How does a binder hold on to a surface where glutamates sit beside an arginine, with hydrophobic side chains scattered among them? Charged groups are costly to take out of water unless they find partners, while hydrophobic ones are best covered. That was the problem posed by a helix and its neighbouring strand on a thioredoxin family protein from Actinomycetota.

The target sequence was: MSTQVTIQYFDGCPSWTLALENLEAAAREVGVQLEVTEQLVETSEDAERLGFVGSPTILLGGTDPFAPSEPRPALACRLFETPRGPSGSPTVAQLVTALRSAQSTPSG

The starting binder, a nanobody of 126 residues, was: EVQLVESGGGLVQAGGSLRLFCAASGFTSKHYTIAWLRQAPGKRREWVADIGYYGYAFYADSVKDRFTISRDNAKNTVSLQMNSLKPEDTAIYFCARVRPGKISNDYDDEGLYDYWGQGTQVTVSS

This is the structural model for those sequences.
């Protein structure tokens, strides 16, 4: 069964391609198939409408596993806390954890 | 138009080394995964290794620790360093591009790839 994934991104922040590659590696490690949709966020109005907190945003089954506790929509670059410090993408290991958690609580 | 051209094949004795190259040209985006697959006589094509633009790589169990895939993004080339070669590594080796946006757990599936090279022969003698 495929997990639905949306990668939301802003053209000014190219880290979403690293996030996609890390997500692919994580999915292969977990052994899951993903259906990935790339969603360009072009305007601050769209960022507010979507609740887009920065590029990239990774939605697993519609849910951001890295959501900040107080999300503030912004057409901006996003930083993820990783063991090696702030990065434009979660690590493969962090995405493995997120994918495994999503499989434990599937939603449509 | 995307073209993939393999080179570096040849005859080598068991235990030897060989380096294959895949030159990519005619593409508009660089963010693709390139794979090596091989086809031994009388067998289906099988996945060997692949590498993404940022260098994340995977290997089939049969070649793990003997082969190293690498990528030079400035030259648009992917290479496969093959060490400790065995007669069972004898095959035609192809490079291929993984279709963007598809994440699968069956990398032997030829439908996963949208562009293929013509192949380069590797022959490992005893």
């Amino acid at each position: 069964m495929s997990t639905q994934v949306t990668i939301q991104y802003f053209d000014g922040c190219p880290s979403w391609t690293l996030a996609l590659e890390n997500l692919e590696a994580a999915a292969r490690e977990v052994g899951v198939q993903l259906e990935v949709t790339e969603q360009l966020v072009e305007t601050s109005e769209d960022a507010e409408r979507l609740g887009f907190v920065g590029s990239p945003t990774i939605l697993l089954g519609g849910t951001d596993p890295f959501a900040p506790s107080e999300p503030r929509p912004a057409l901006a670059c996003r930083l993820f806390e990783t063991p090696r410090g702030p990065s434009g993408s979660p690590t493969v290991a962090q995405l493995v954890t997120a994918l495994r958690s999503a499989q434990s609580t599937p939603s449509g | 138009e995307v073209q993939l051209v393999e080179s570096g094949g040849g005859l080598v004795q068991a235990g030897g080394s060989l380096r294959l190259f895949c030159a990519a040209s005619g593409f508009t985006s660089k963010h693709y995964t390139i794979a090596w697959l091989r086809q031994a006589p009388g067998k289906r094509r099988e996945w060997v290794a692949d590498i993404g633009y940022y260098g994340y790589a995977f290997y089939a169990d049969s070649v793990k620790d003997r082969f190293t895939i690498s990528r030079d993004n400035a030259k648009n080339t992917v290479s496969l360093q093959m060490n400790s070669l065995k007669p069972e590594d004898t095959a035609i080796y192809f490079c291929a591009r993984v279709r963007p946006g598809k994440i699968s757990n069956d990398y032997d599936d030829e439908g996963l790839y949208d562009y293929w090279g013509q192949g380069t022969q590797v022959t490992v003698s005893s």

Every structure and binding effect I describe was computed, and none was measured. Residues are numbered sequentially along each chain, without an antibody numbering scheme.

In the starting model, the binder's CDR2 loop gathered backbone hydrogen bonds around target E21, and binder D50 formed a salt bridge with target R28. CDR1 touched target T17, while CDR3 lay along the strand. Each mutant was made from the best design so far, which I call the template, and substitutions always refer to the binder.

G101A, in CDR3, gave a far worse predicted binder. The glycine had only grazed target V36, and with alanine the complex could not be placed reliably. So slight a contact did not explain the loss; perhaps the loop needed a backbone shape that glycine adopts most easily.

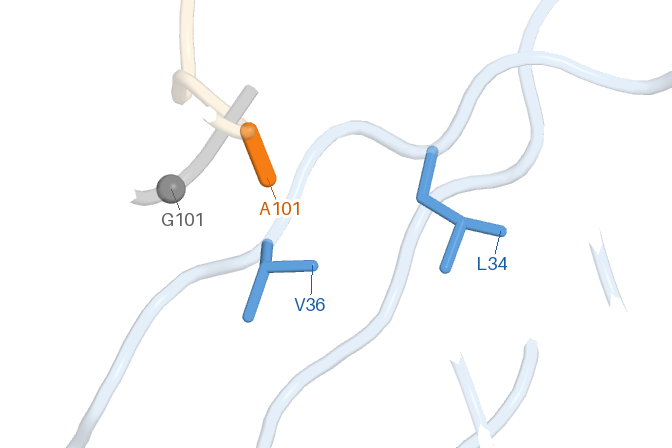
G101A near target L34 and V36, with the old side chain in gray, the new one in orange and target residues in blue. Each close-up shows one of several predicted models, with close polar atoms joined by dashes; the description keeps to bonds found in a majority of the models.

For Y56W, in CDR2, the model returned severely impaired binding. The tyrosine had rested against target E21, A25 and V92, with its backbone hydrogen-bonded to E21. No dependable pose emerged for tryptophan, whose double ring may have been too large there.

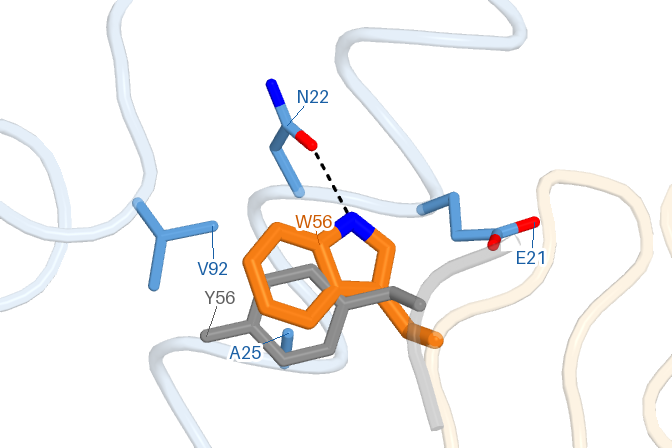
Y56W with target E21, N22, A25 and V92.

Predicted binding after H31L was reduced. This CDR1 histidine had leaned on target T17, and the leucine mutant's placement was uncertain. A branched aliphatic group was possibly a poor substitute for a flat ring with polar atoms.

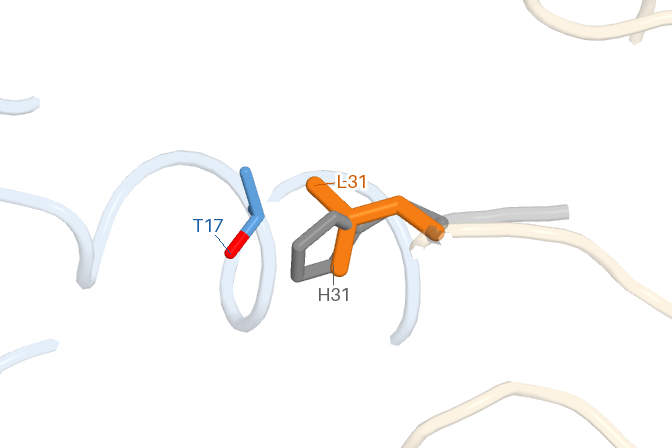
H31L beside target T17.

Per the model, N105W probably lowered affinity. The CDR3 asparagine had hydrogen-bonded to Q33, in a target loop. Without a trustworthy structure for the mutant, I can only suggest that the rigid, bulky indole fitted that loop badly.

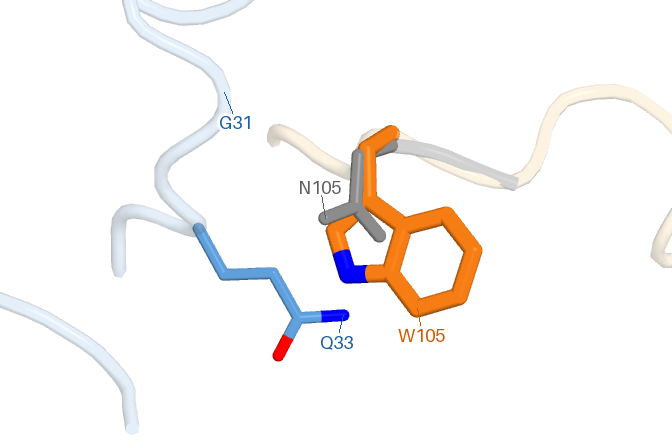
N105W with target G31 and Q33.

My reading of the prediction was that Y54K/Y56L greatly weakened binding. Binder Y54 had hydrogen-bonded to target T17 and lain across T17, L18 and E21, while binder Y56 covered the helix further along. Replacing both rings left no clear binding mode, and I could not divide the blame between them.

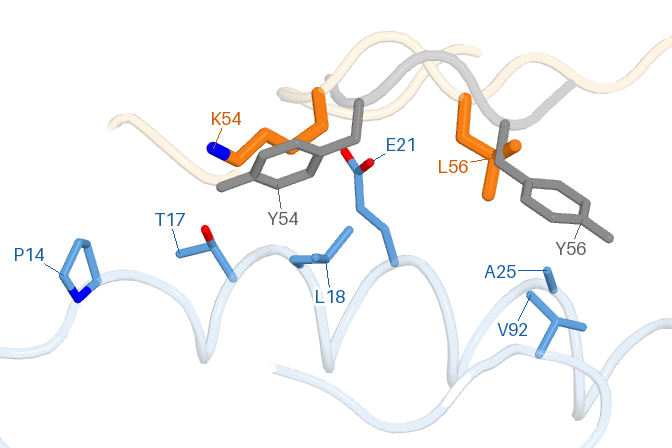
Y54K/Y56L with target T17, L18, E21, A25 and V92.

With G52E/Y54H, modelled binding appeared sharply diminished. Binder G52 had just brushed target E21, so a glutamate there might have brought both crowding and repulsion. However, the tyrosine that bonded to target T17 was replaced too, and the pose was unresolved.

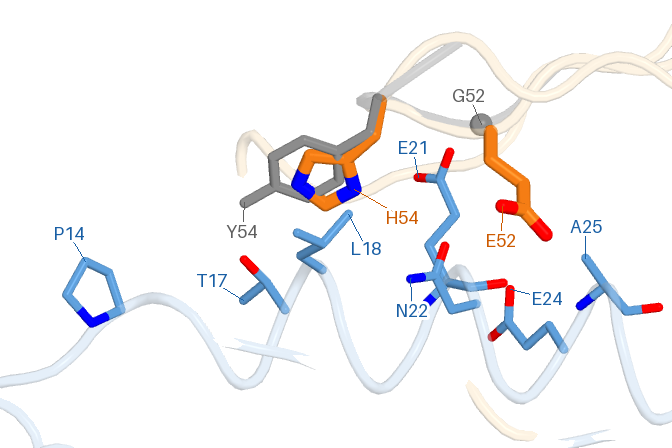
G52E/Y54H laid onto the template's pose, near target T17, L18, E21 and E24.

G52S/Y107L made a much poorer binder in the calculation. It put a small side chain next to target E21 and removed the CDR3 ring that had lain against target R28. Aromatic faces pair well with arginine, so either change could have mattered, and no reliable structure distinguished them.

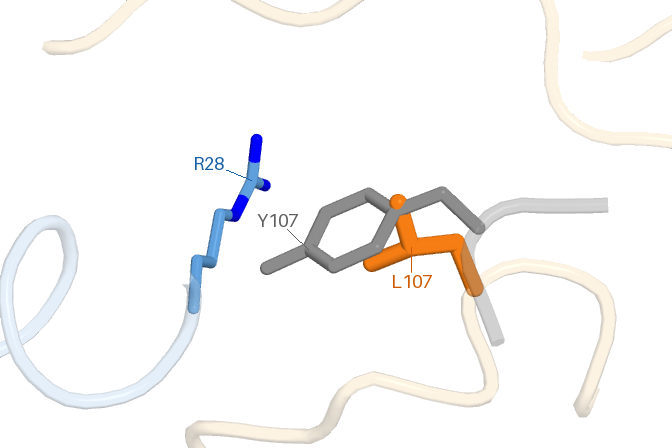
Y107L, one substitution of the pair, beside target R28.

The model's output for Y56N was improved binding. Asparagine gave up the tyrosine's contacts with target A25 and V92, but kept the packing and backbone hydrogen bond to target E21 and added a side-chain bond to it. I inferred that a compact donor suited this carboxylate, and covering more surface was not essential. This mutant became the template.

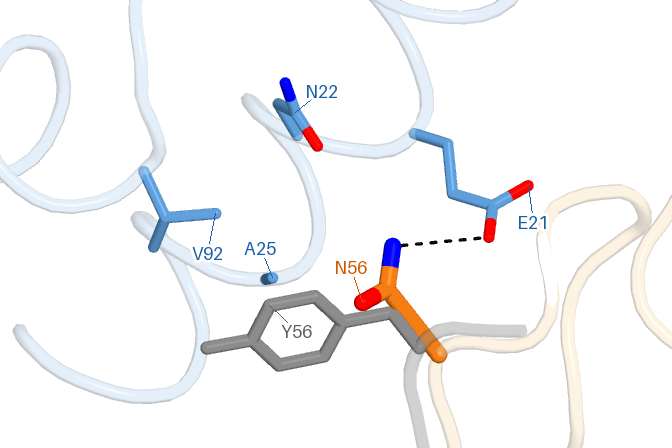
Y56N with target E21, N22, A25 and V92.

Computed binding after N56H/I103R was roughly unchanged. Histidine lost the side-chain bond to target E21 but bonded to target N22 and touched A25. In CDR3, arginine traded the isoleucine's packing on target L23, L34 and V36, and its backbone bond to L34, for a salt bridge with target E24. Binder Y107 also gained a hydrogen bond to target R28. Gains and losses may have cancelled, and the template stayed.

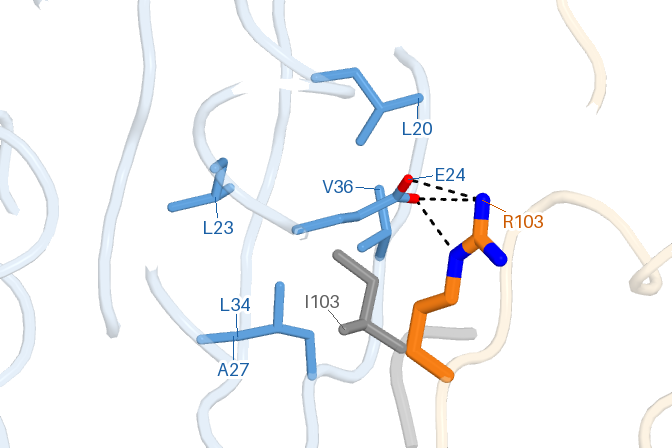
I103R with target L23, E24, L34 and V36.

According to the model, I103G/Y107F probably cut affinity steeply. Glycine removed the side chain lying between the target's helix and strand, and phenylalanine removed a hydroxyl that bonded to target E24 in the template. The mutant found no convincing pose, and either loss could have been responsible.

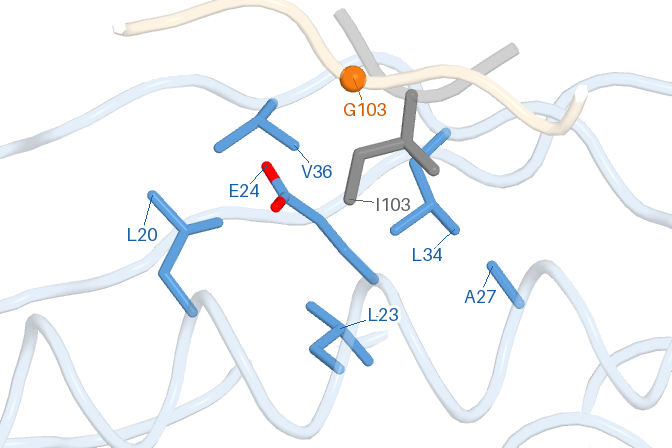
I103G with target L23, E24, L34 and V36.

My guess from the calculation was that Y54F/F58I weakened binding a great deal. The first substitution deleted the hydroxyl available to target T17; the second replaced a ring resting on target A25 and R28. The new contacts could not be established, nor the two effects separated.

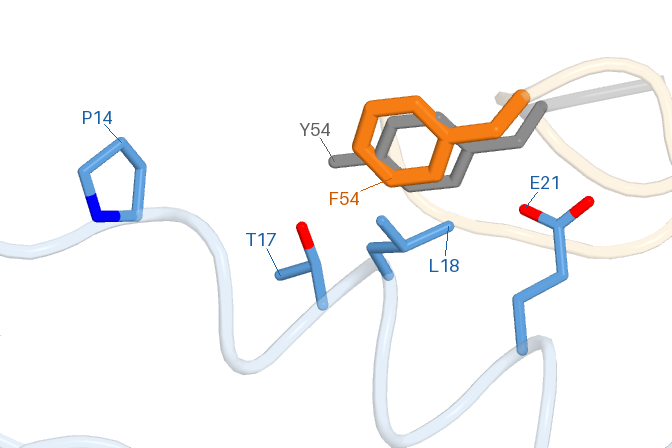
Y54F with target P14, T17, L18 and E21.

In the presence of D50E/F58Y, predicted binding appeared greatly diminished. Both changes looked conservative, but both original residues met target R28, one through charge and one through packing. Extra length may have disturbed that arrangement, although the modelled complex was too uncertain to show it.

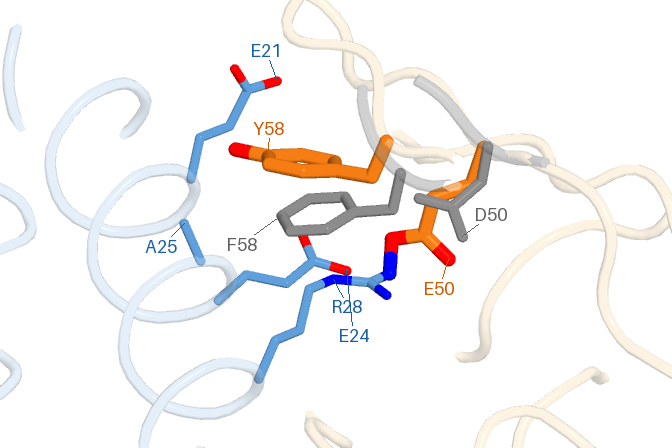
D50E/F58Y with target E21, E24, A25 and R28.

H31Y brought essentially no change in predicted binding. Tyrosine sat against target T17 as histidine had. Taken with the leucine result, this suggested a preference for a ring here. The template kept its histidine.

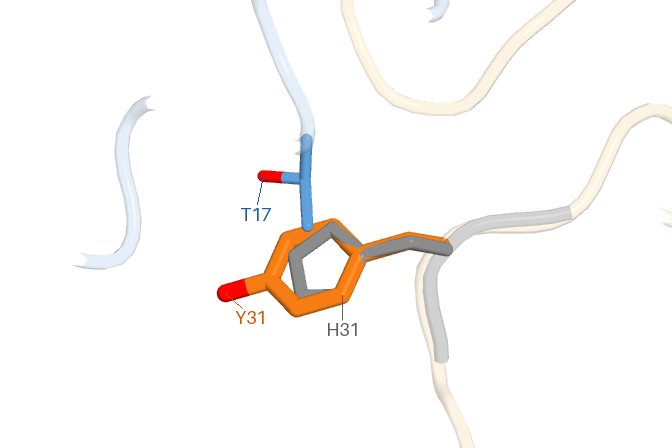
H31Y beside target T17.

For G52K, the model reported heavily impaired binding. The glycine's glancing contact with target E21 gave way to no credible pose, even though lysine offered the complementary charge. Acidic, neutral and basic replacements had now all fared badly, which pointed to limited room or backbone geometry, though only lysine was tested alone.

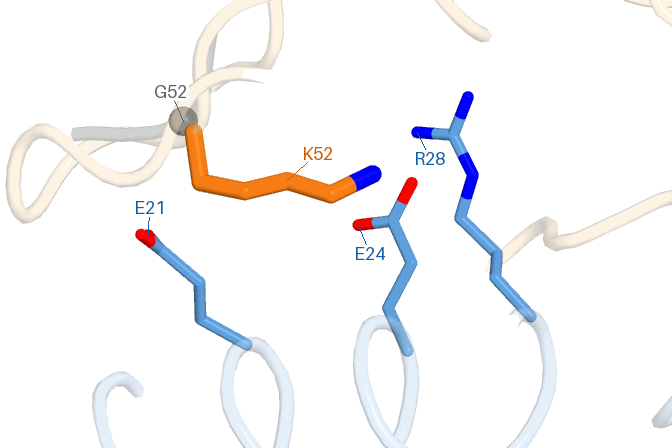
G52K laid onto the template's pose, near target E21, E24 and R28.

Binding after Y54H/N105L was predicted to improve. Histidine kept the hydrogen bonds to target T17 and E21 and added one to the backbone of target L18. Leucine settled against target G31, V32 and Q33, a loop that the asparagine had by then only skimmed.

Elsewhere, binder H31 gained packing on target W16, binder K102 on target E35, and binder Y107 bonded to target R28, while binder N56 lost its side-chain bond to target E21. Both substitutions entered the template, with neither earning sole credit. Since histidine was acceptable here, G52E looked the likelier culprit in the earlier G52E/Y54H mutant.

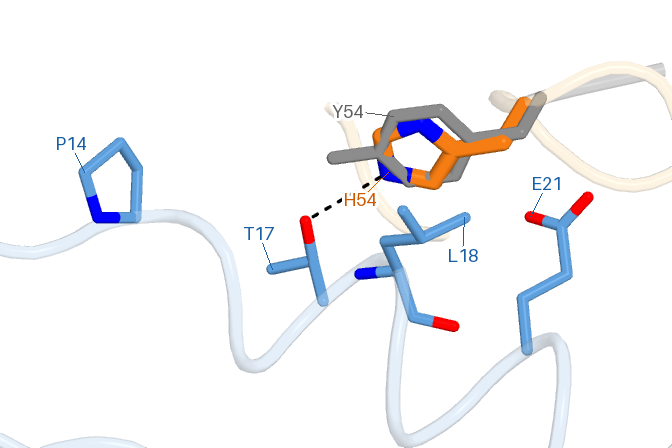
Y54H with target P14, T17, L18 and E21.

Per the model, T33R/I103V probably boosted affinity. The CDR1 threonine had scarcely reached target E24, whereas arginine formed a salt bridge with it, despite approaching the like charge of target R28. Valine preserved the backbone bond to target L34 and the packing on E24 and L34, while exchanging target V36 for R28. Hydrogen bonds from binder S104 to target Q33 and binder Y107 to target R28 disappeared. The salt bridge may have outweighed those costs, but it was not tested alone. The template took both substitutions.

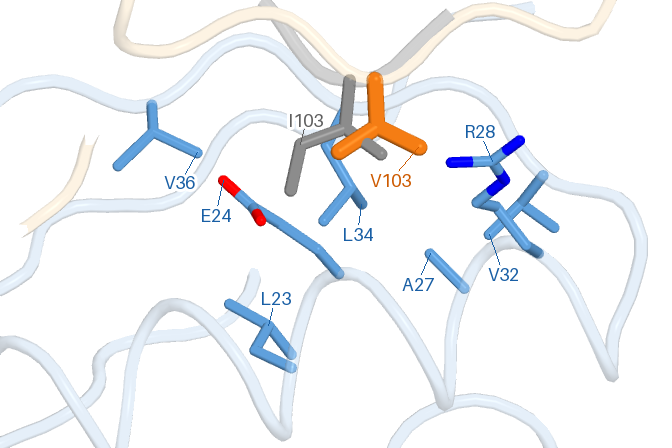
I103V with target E24, R28, L34 and V36.

I took the prediction to mean that N56F/F58G left binding about the same. Glycine gave up nearly all contact with target A25 and R28, but the new phenylalanine covered both and retained the backbone bond to target E21. One ring seemed to stand in for the other, and the template was kept.

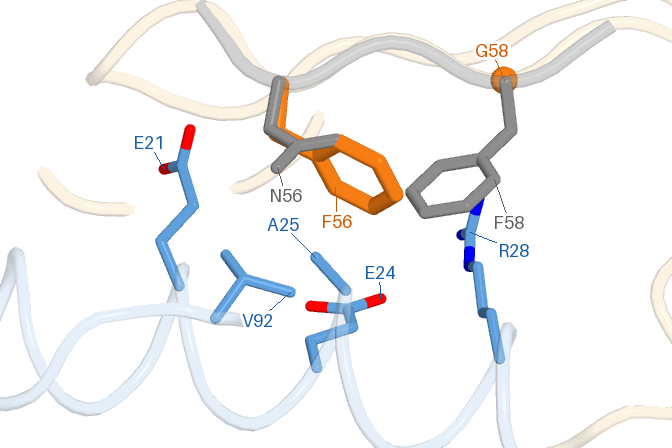
N56F/F58G with target E21, E24, A25, R28 and V92.

The best design overall carried T33R/Y54H/Y56N/I103V/N105L. It had a confidently modelled interface and was predicted to bind far better than the starting nanobody.

Its sequence was: EVQLVESGGGLVQAGGSLRLFCAASGFTSKHYRIAWLRQAPGKRREWVADIGYHGNAFYADSVKDRFTISRDNAKNTVSLQMNSLKPEDTAIYFCARVRPGKVSLDYDDEGLYDYWGQGTQVTVSS

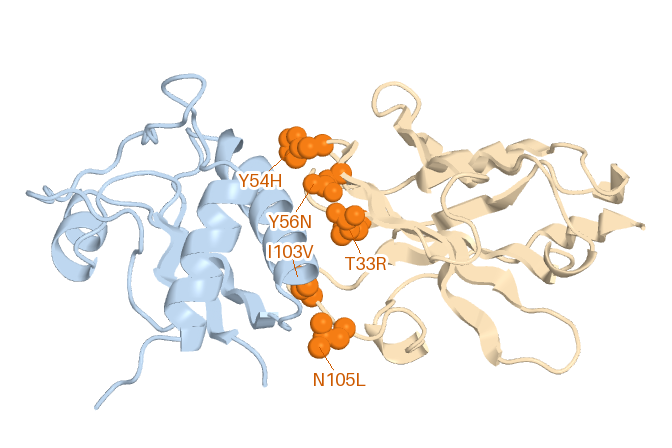
The whole final complex, with the target in pale blue, the binder in pale orange and side chains that differ from the start as orange spheres.

So what did this target want? Along the helix, the predictions favoured backbone hydrogen bonds from binder residues 53 to 56 to target E21, with a hydrogen-bonding ring at binder 54 for target T17 and a compact asparagine at binder 56. They favoured a ring at binder 31, and the best design met target E24 with binder R33 and surrounded target R28 with binder D50, F58 and Y107. Along the strand and loop, it paired binder K102 with target E35, placed a branched hydrophobic residue at binder 103 with its backbone bonded to target L34, and used leucine at binder 105.

The predictions argued against replacing the glycines at binder 52 and 101, against tryptophan at 56 or 105, and against leucine at 31. More tentatively, since the evidence came from paired substitutions, they discouraged stripping the side chain from binder 103, or removing a ring beside target R28 without supplying another.